A binder for this site has to grip a mostly nonpolar helix face, where glycine and alanine offer little to hold, while accommodating the histidines and charged side chains around its rim. The target is a DUF5753 domain-containing protein from Streptomonospora, possibly just one domain of it, and the binder is a nanobody.

Target sequence: MLPVTHLFGHIMALLHATPDAVIAVSDDGTVRICPRSEVAAGEHAVYSRDRMLSEGLVFTPAALEALAARITAKLSDWELVA

Starting nanobody: QVQLVESGGGLVQPGGSLRLSCAASGSTADYSFRGWYRQAPGKQRELVAHISSDGSTLYADSVKGRFTISRDNAKNTVYLQMNSLKPEDTAVYYCNENSVHYTGPSRSHIDVTESWGQGTQVTVSS

Backbone model:
Amino acid sequence: MLPVTHLFGHIMALLHATPDAVIAVSDDGTVRICPRSEVAAGEHAVYSRDRMLSEGLVFTPAALEALAARITAKLSDWELVA
Amino acid sequence: QVQLVESGGGLVQPGGSLRLSCAASGSTADYSFRGWYRQAPGKQRELVAHISSDGSTLYADSVKGRFTISRDNAKNTVYLQMNSLKPEDTAVYYCNENSVHYTGPSRSHIDVTESWGQGTQVTVSS
């Protein structure tokens, strides 16, 4: 399970990424930010900069916690499907 | 590798004030977020406040209007001014930095590394 504070750092950094950037998570829990086209086999794009902007995410601890929970749930679903 | 040194904790009466400091050394990041989390006994660590290298700030709702985060770039130090302290603010306060590094072709990738201080106790009690 990813530490919640590690996800907060990546969510906050995503605002400073290129327009096509996503948060990619590997099966071993490694997290990085890269363009969507560069997501590798064995990685899952769990959130994107364009979705962040279109949703109007306001950086508050509550919003960060809610988003981190959505990402964690999405990763759990992918592990069940894989 | 960023090393963080916190100071300024202590015992204070309700309504009192403290100022926490977090000095960093070893930073080479392109961009950073530095601030504080706090952890009370039996509770999970929670985000209190962050300030980015561009000056943008973020506060927990429970501290807005009472706490102010600021940055002194010359000293590479971030301060948390805590006013109107309440017993509920009692916790160990941990300085945290997220260092953002642009990497890869045309700097299109971001690596984020995280560093923590050792913590400073803040106790608000009569």

Nothing here was measured: every structure was predicted, and every binding outcome was inferred from those predictions. Residues are numbered sequentially along each chain, without an antibody numbering scheme. Replacements were always made in the binder, and each design was built on and compared with the reference, the best design up to that point.

## Design 1: E114S

For E114S, the prediction was that binding went sharply down. Glu114, in CDR3, had hydrogen-bonded to and packed against the target's helical Thr5. Serine only grazed the target's His6, probably being too short to cover this end of the helix.

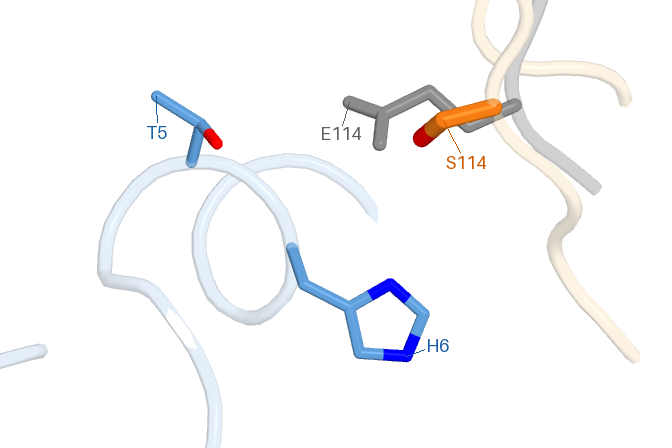
E114S beside the target's Thr5 and His6, with the old side chain gray, the new one orange and target residues blue. Here and below, any dashes link polar atoms that lie close in one sampled model; only those that persist from model to model count as bonds in the text.

## Design 2: Y31I

With Y31I, the binder outperformed the reference in predicted binding, and the replacement was kept. Both side chains at this CDR1 position packed against the target's His16. The benefit may have been indirect, since the binder's His50 now reached the target's Met12, and its Glu114 engaged the target's His6.

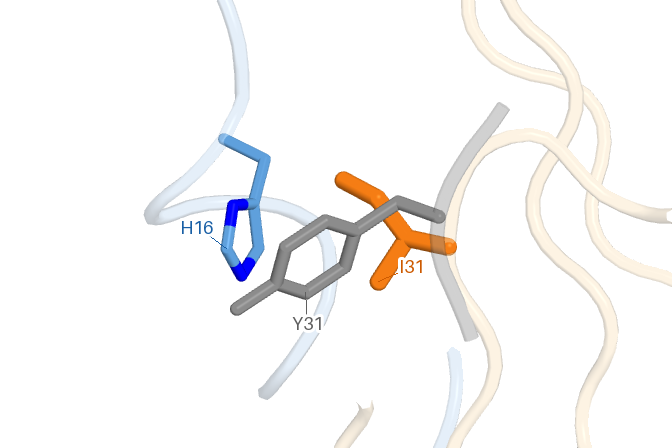
Y31I beside the target's His16.

## Design 3: S108R

Put simply, S108R made the modelled binder stick more tightly, and it was carried forward. Serine at this CDR3 position had touched only the target's Pro35. Arginine also reached the target's Thr18 and formed a salt bridge with its Glu38, while the binder's Ile110 gained contact with the target's His16. Any of these additions could have helped.

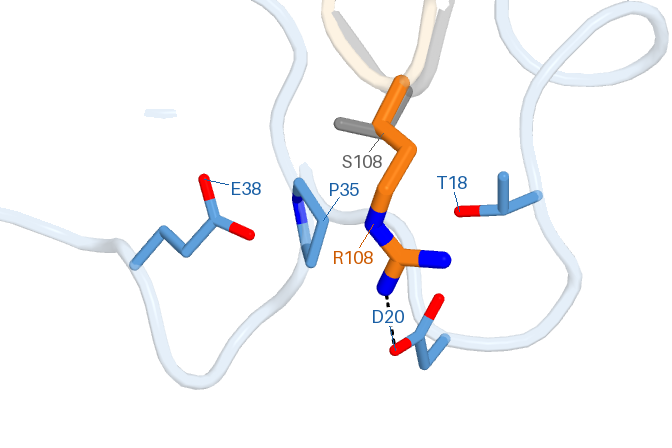
S108R with the target's Thr18, Asp20, Pro35 and Glu38.

## Design 4: L58D, H109D, V112P

Given L58D, H109D and V112P, the variant was expected to fall far short of the reference. No reliable pose emerged. Plausibly, aspartate suited neither Leu58's CDR2 seat on the target's Phe59 and Pro61 nor His109's place beside the target's acidic Glu38. Proline may also have distorted CDR3, but the effects could not be separated.

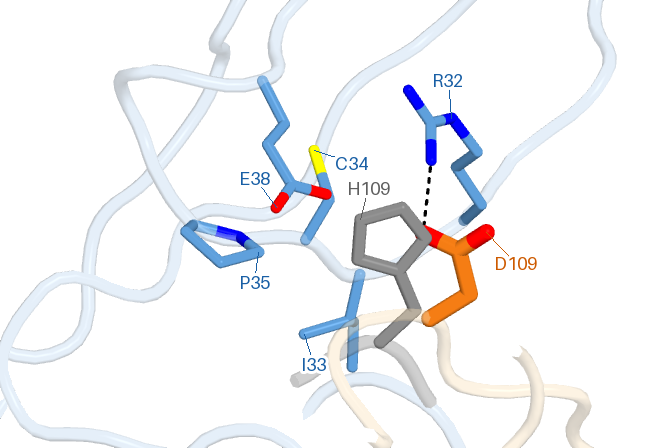
H109D with the target's Arg32, Ile33, Cys34, Pro35 and Glu38.

## Design 5: R108Q, I110P

The call for R108Q with I110P was a steep drop in predicted binding. The complex could not be modelled with confidence. The binder's Ile110 had made a backbone-to-backbone hydrogen bond with the target's strand residue Ile33. Proline lacks an amide hydrogen and restricts the backbone, making it a likely suspect, although glutamine also removed the charge at 108.

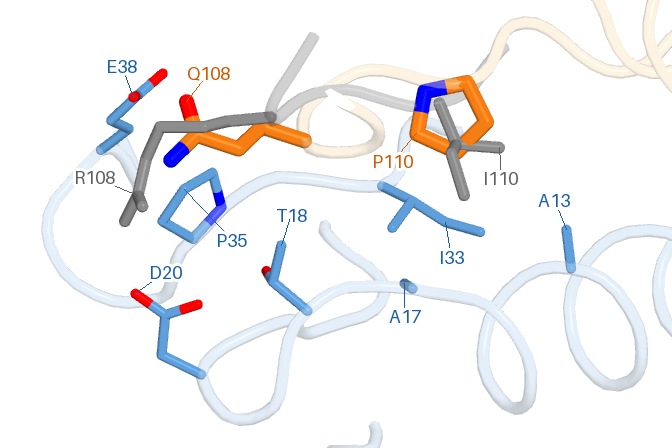
R108Q and I110P near the target's Ala17, Thr18, Ile33, Pro35 and Glu38.

## Design 6: I31Y, N98H

Carrying I31Y and N98H, the binder was predicted to perform like the reference, which stayed. Tyrosine still met the target's His16, and histidine in CDR3 lay against the target's Gly9 as asparagine had. The binder's His50 and Ile110 each lost a contact, without evident net cost.

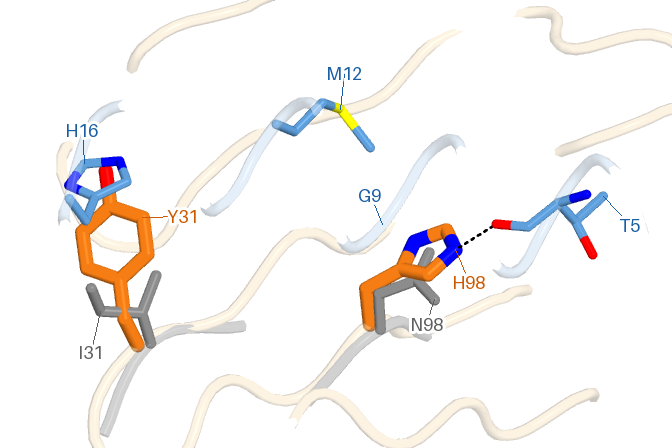
I31Y and N98H with the target's Thr5, Gly9, Met12 and His16.

## Design 7: F33W, I110L

Together, F33W and I110L loosened the predicted grip. Tryptophan in CDR1 retained phenylalanine's contacts with the target's Met12 and Ala13 and added its His16. Leucine kept the backbone bond but traded the target's His16 for Ala13, and the binder's His50 left the target's Met12. Either new shape may have fitted the helix less well.

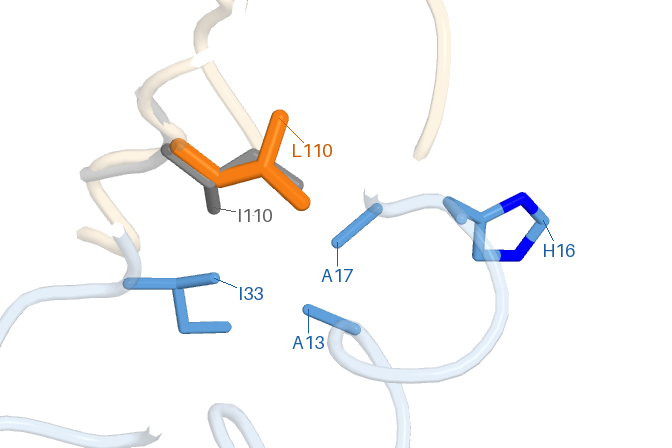
I110L with the target's Ala13, His16, Ala17 and Ile33.

## Design 8: R108K

Given R108K, the variant was expected to equal the reference, and it was not adopted. Lysine packed against the target's Thr18 and Pro35 without bridging to its Glu38, suggesting that the salt bridge was dispensable.

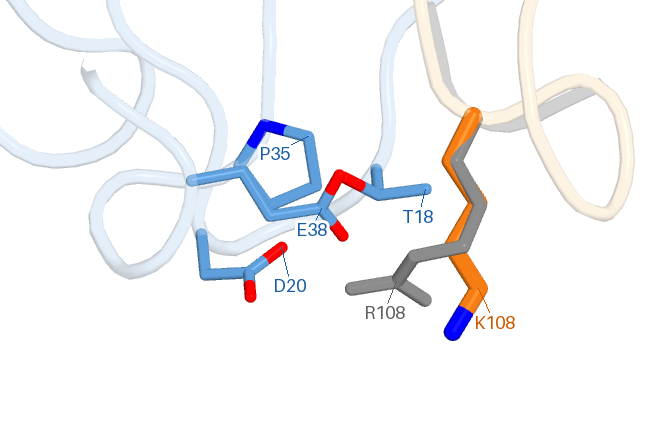
R108K with the target's Thr18, Asp20, Pro35 and Glu38.

## Design 9: I31Y, N98F, H109R

For I31Y, N98F and H109R combined, predicted binding was down. Tyrosine stayed on the target's His16, and phenylalanine spread from the target's Gly9 onto Thr5, Phe8 and Met12. Arg109 formed a salt bridge with the target's Glu38, but the binder's Arg108 lost its own. Arg109 also sat near the target's Arg32, so repulsion may have contributed.

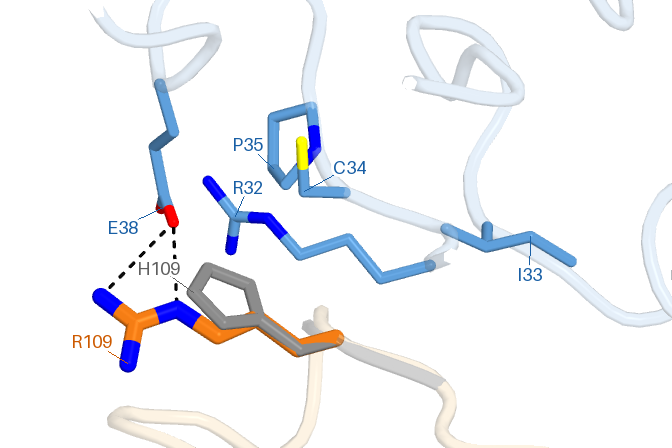
H109R with the target's Arg32, Ile33, Cys34, Pro35 and Glu38.

## Design 10: Y102G

With Y102G, the binder badly underperformed the reference in the prediction. Tyr102, in CDR3, had hydrogen-bonded to the backbone of the target's His16, whereas glycine made no lasting contact. The binder's Ile110 lost that histidine too, suggesting that tyrosine both anchored and organized the loop.

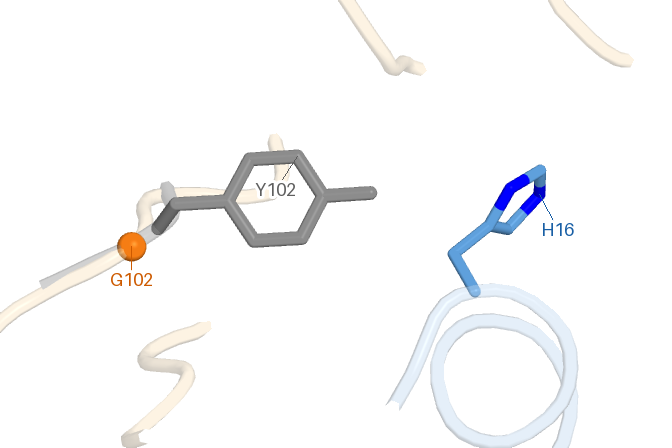
Y102G beside the target's His16.

## Design 11: N98V

N98V made the modelled binder stick far less tightly. Valine packed against the target's Gly9 just as asparagine had, so the contacts did not explain the loss. Branching next to the backbone may be awkward here.

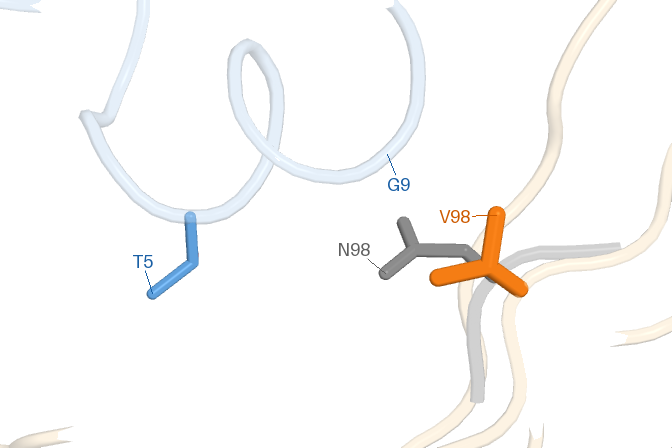
N98V with the target's Thr5 and Gly9.

## Design 12: N98F, S106G, E114P

Given N98F, S106G and E114P, the variant was expected to match the reference, which was retained. Phenylalanine again covered the target's Thr5, Phe8, Gly9 and Met12, while CDR3 position 106 remained off the interface. Proline gave up the hydrogen bond to the target's Thr5 and rested on its His6. That bond was thus not always necessary, perhaps because the added packing compensated.

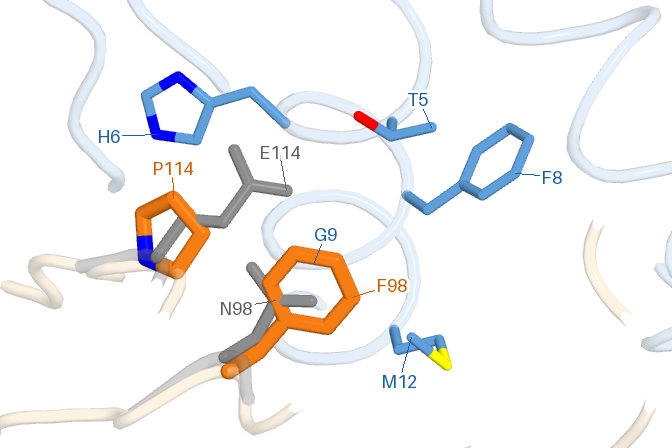
N98F and E114P with the target's Thr5, His6, Phe8, Gly9 and Met12.

## Design 13: D111A, V112A

The call for D111A with V112A was a large fall in predicted binding. No trustworthy pose was found. Asp111 had only brushed the target's Arg32, whereas Val112 had packed against its Gly9 and His10. Lost valine packing was a plausible cause, though aspartate might have supported CDR3's shape.

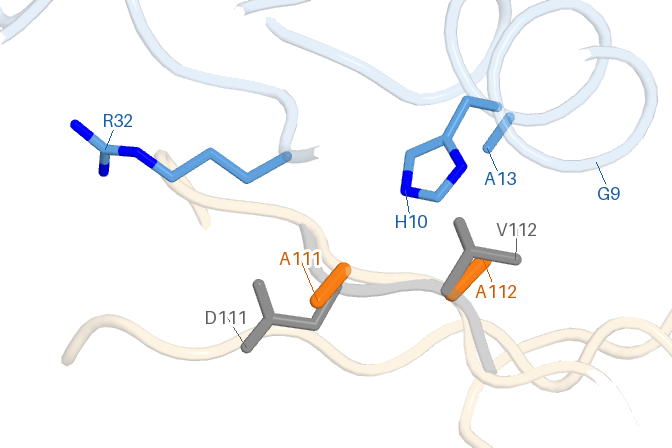
D111A and V112A with the target's Gly9, His10, Ala13 and Arg32.

## Design 14: F33R, Y102L

With F33R and Y102L, the binder was predicted to underperform the reference by a wide margin. Its placement was uncertain. Arginine brought charge to a position that had faced the target's nonpolar Met12 and Ala13, and leucine lacked the hydroxyl to bond with the target's His16 backbone. Either might have sufficed.

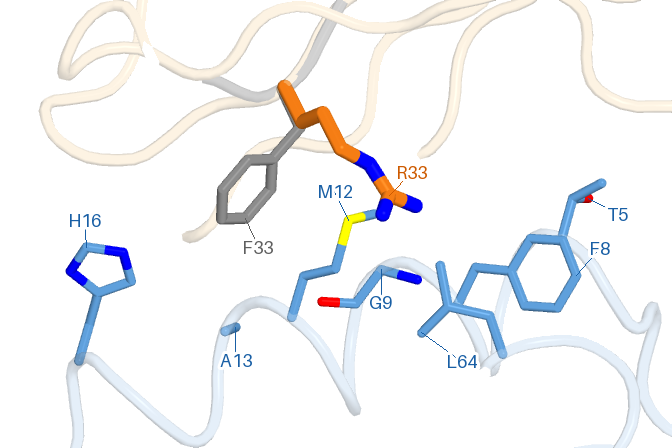
F33R, laid onto the reference's pose, along the target's helix from Thr5 to His16 and near its Leu64.

## Design 15: L58Q, I110W

Put simply, L58Q and I110W greatly weakened the predicted hold. Glutamine kept the target's Phe59 but lost its Thr60 and Pro61. Tryptophan preserved isoleucine's contacts and added the target's Ala13, yet the binder's Ile31, Phe33 and Tyr37 each lost a helix contact. The bulky ring may have shifted the binder, though it was not tested alone.

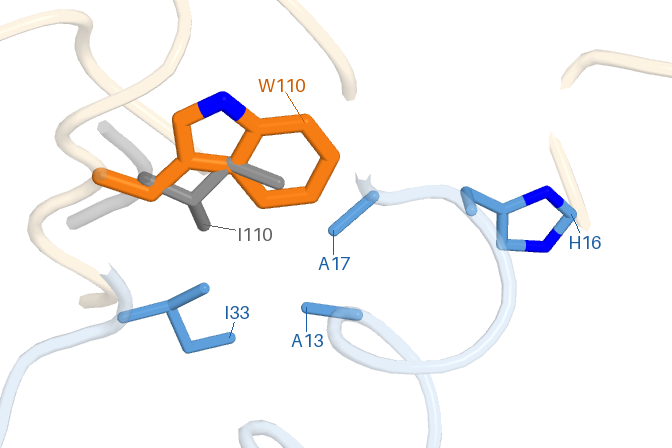
I110W with the target's Ala13, His16, Ala17 and Ile33.

## Design 16: H50M, H109Y

Given H50M and H109Y, the variant was expected to surpass the reference, and both were kept. Methionine in CDR2 replaced histidine against the target's Met12, a more hydrophobic pairing. Tyrosine retained the contact with the target's Cys34 and the hydrogen bond to its Glu38, and added packing on Pro35 and Glu38. Either could have supplied the gain.

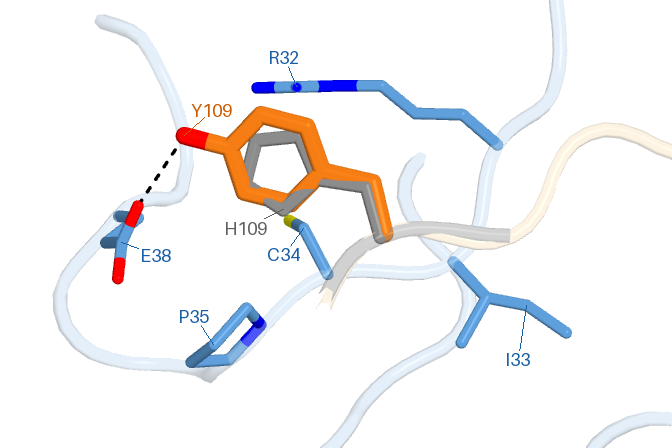
H109Y with the target's Arg32, Ile33, Cys34, Pro35 and Glu38.

## Design 17: F33I, R108N

For F33I with R108N, predicted binding was far down. Isoleucine held the target's Met12 but lost its Ala13, and asparagine kept the target's Pro35 but lost its Glu38. Since lysine had managed without the salt bridge, the missing aromatic ring seemed the likelier cause.

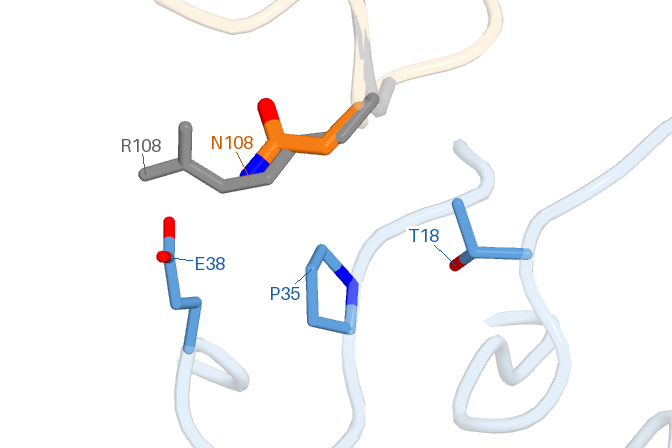
R108N with the target's Thr18, Pro35 and Glu38.

## Design 18: S52M, N98Y, H101Y

With S52M, N98Y and H101Y, the binder outperformed the reference in predicted binding, and all were carried forward. Serine in CDR2 had made no stable contact, but methionine reached the target's Met12 and Phe59. Tyr98 extended from the target's Gly9 onto Thr5 and Met12 and hydrogen-bonded to the Thr5 backbone. Position 101 in CDR3 stayed off the target. Fuller helix coverage probably helped, although no replacement was isolated.

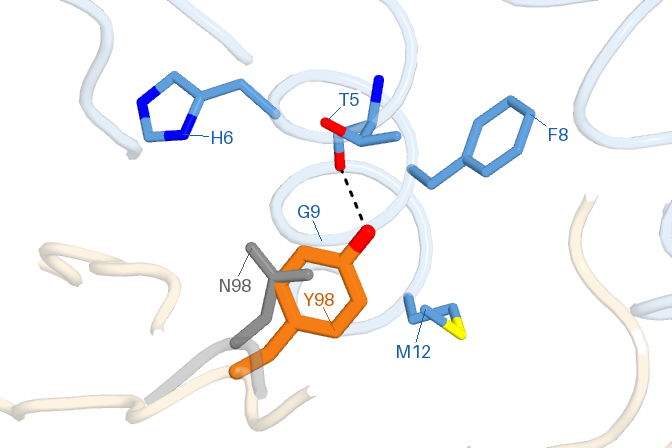
N98Y with the target's Thr5, His6, Phe8, Gly9 and Met12.

## Design 19: R108T

R108T left the modelled binder sticking about as before, so arginine stayed. Threonine lost the salt bridge to the target's Glu38 but packed on its Thr18 and Pro35, again suggesting that packing could serve without charge.

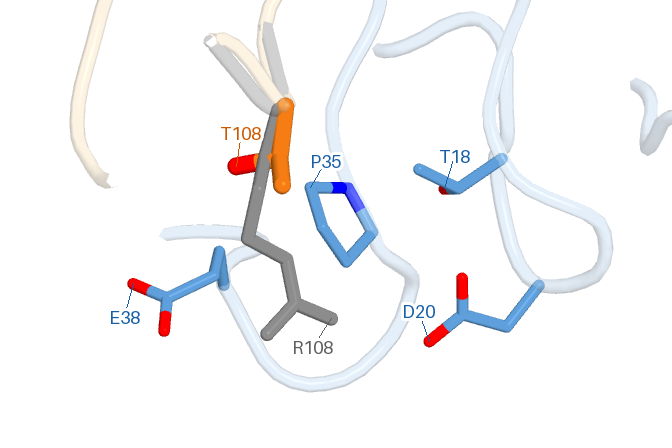
R108T with the target's Thr18, Asp20, Pro35 and Glu38.

## What this target wants

Design 18 was the best overall, combining Y31I, H50M, S52M, N98Y, H101Y, S108R and H109Y. Its interface was confidently modelled, and its predicted binding far exceeded that of the start.

Final nanobody: QVQLVESGGGLVQPGGSLRLSCAASGSTADISFRGWYRQAPGKQRELVAMIMSDGSTLYADSVKGRFTISRDNAKNTVYLQMNSLKPEDTAVYYCNEYSVYYTGPSRRYIDVTESWGQGTQVTVSS

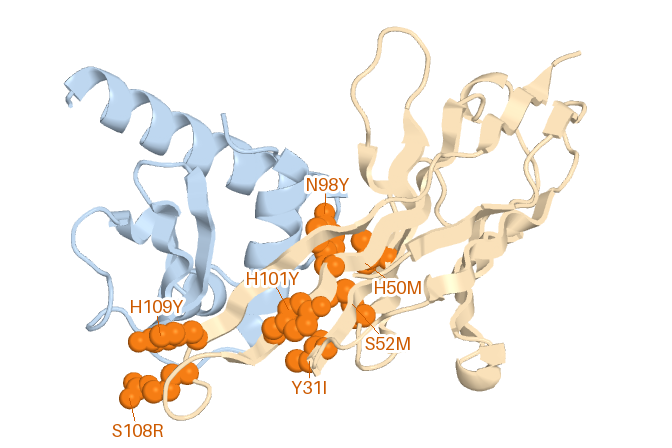
The final complex, with the target pale blue, the binder pale orange and side chains that differ from the start as orange spheres.

Along the target's helix, the predictions favored nonpolar and aromatic cover from the binder's Ile31, Phe33, Met50, Met52, Tyr98 and Val112, with Leu58 on the neighbouring patch and framework residues Tyr37, Leu47 and Trp116 in support. They also favored hydrogen bonds toward both ends of the helix, from the binder's Tyr102 and Glu114.

At the target's strand, they favored the binder's Ile110 with its backbone pairing, and a neutral hydrogen-bonding ring at 109. Position 108 accepted arginine, lysine or threonine. The clearest things to avoid were glycine at 102, serine at 114 and valine at 98. Combined replacements also cautioned against charge at 33, 58 or 109, proline at 110 or 112, and extra bulk at 110.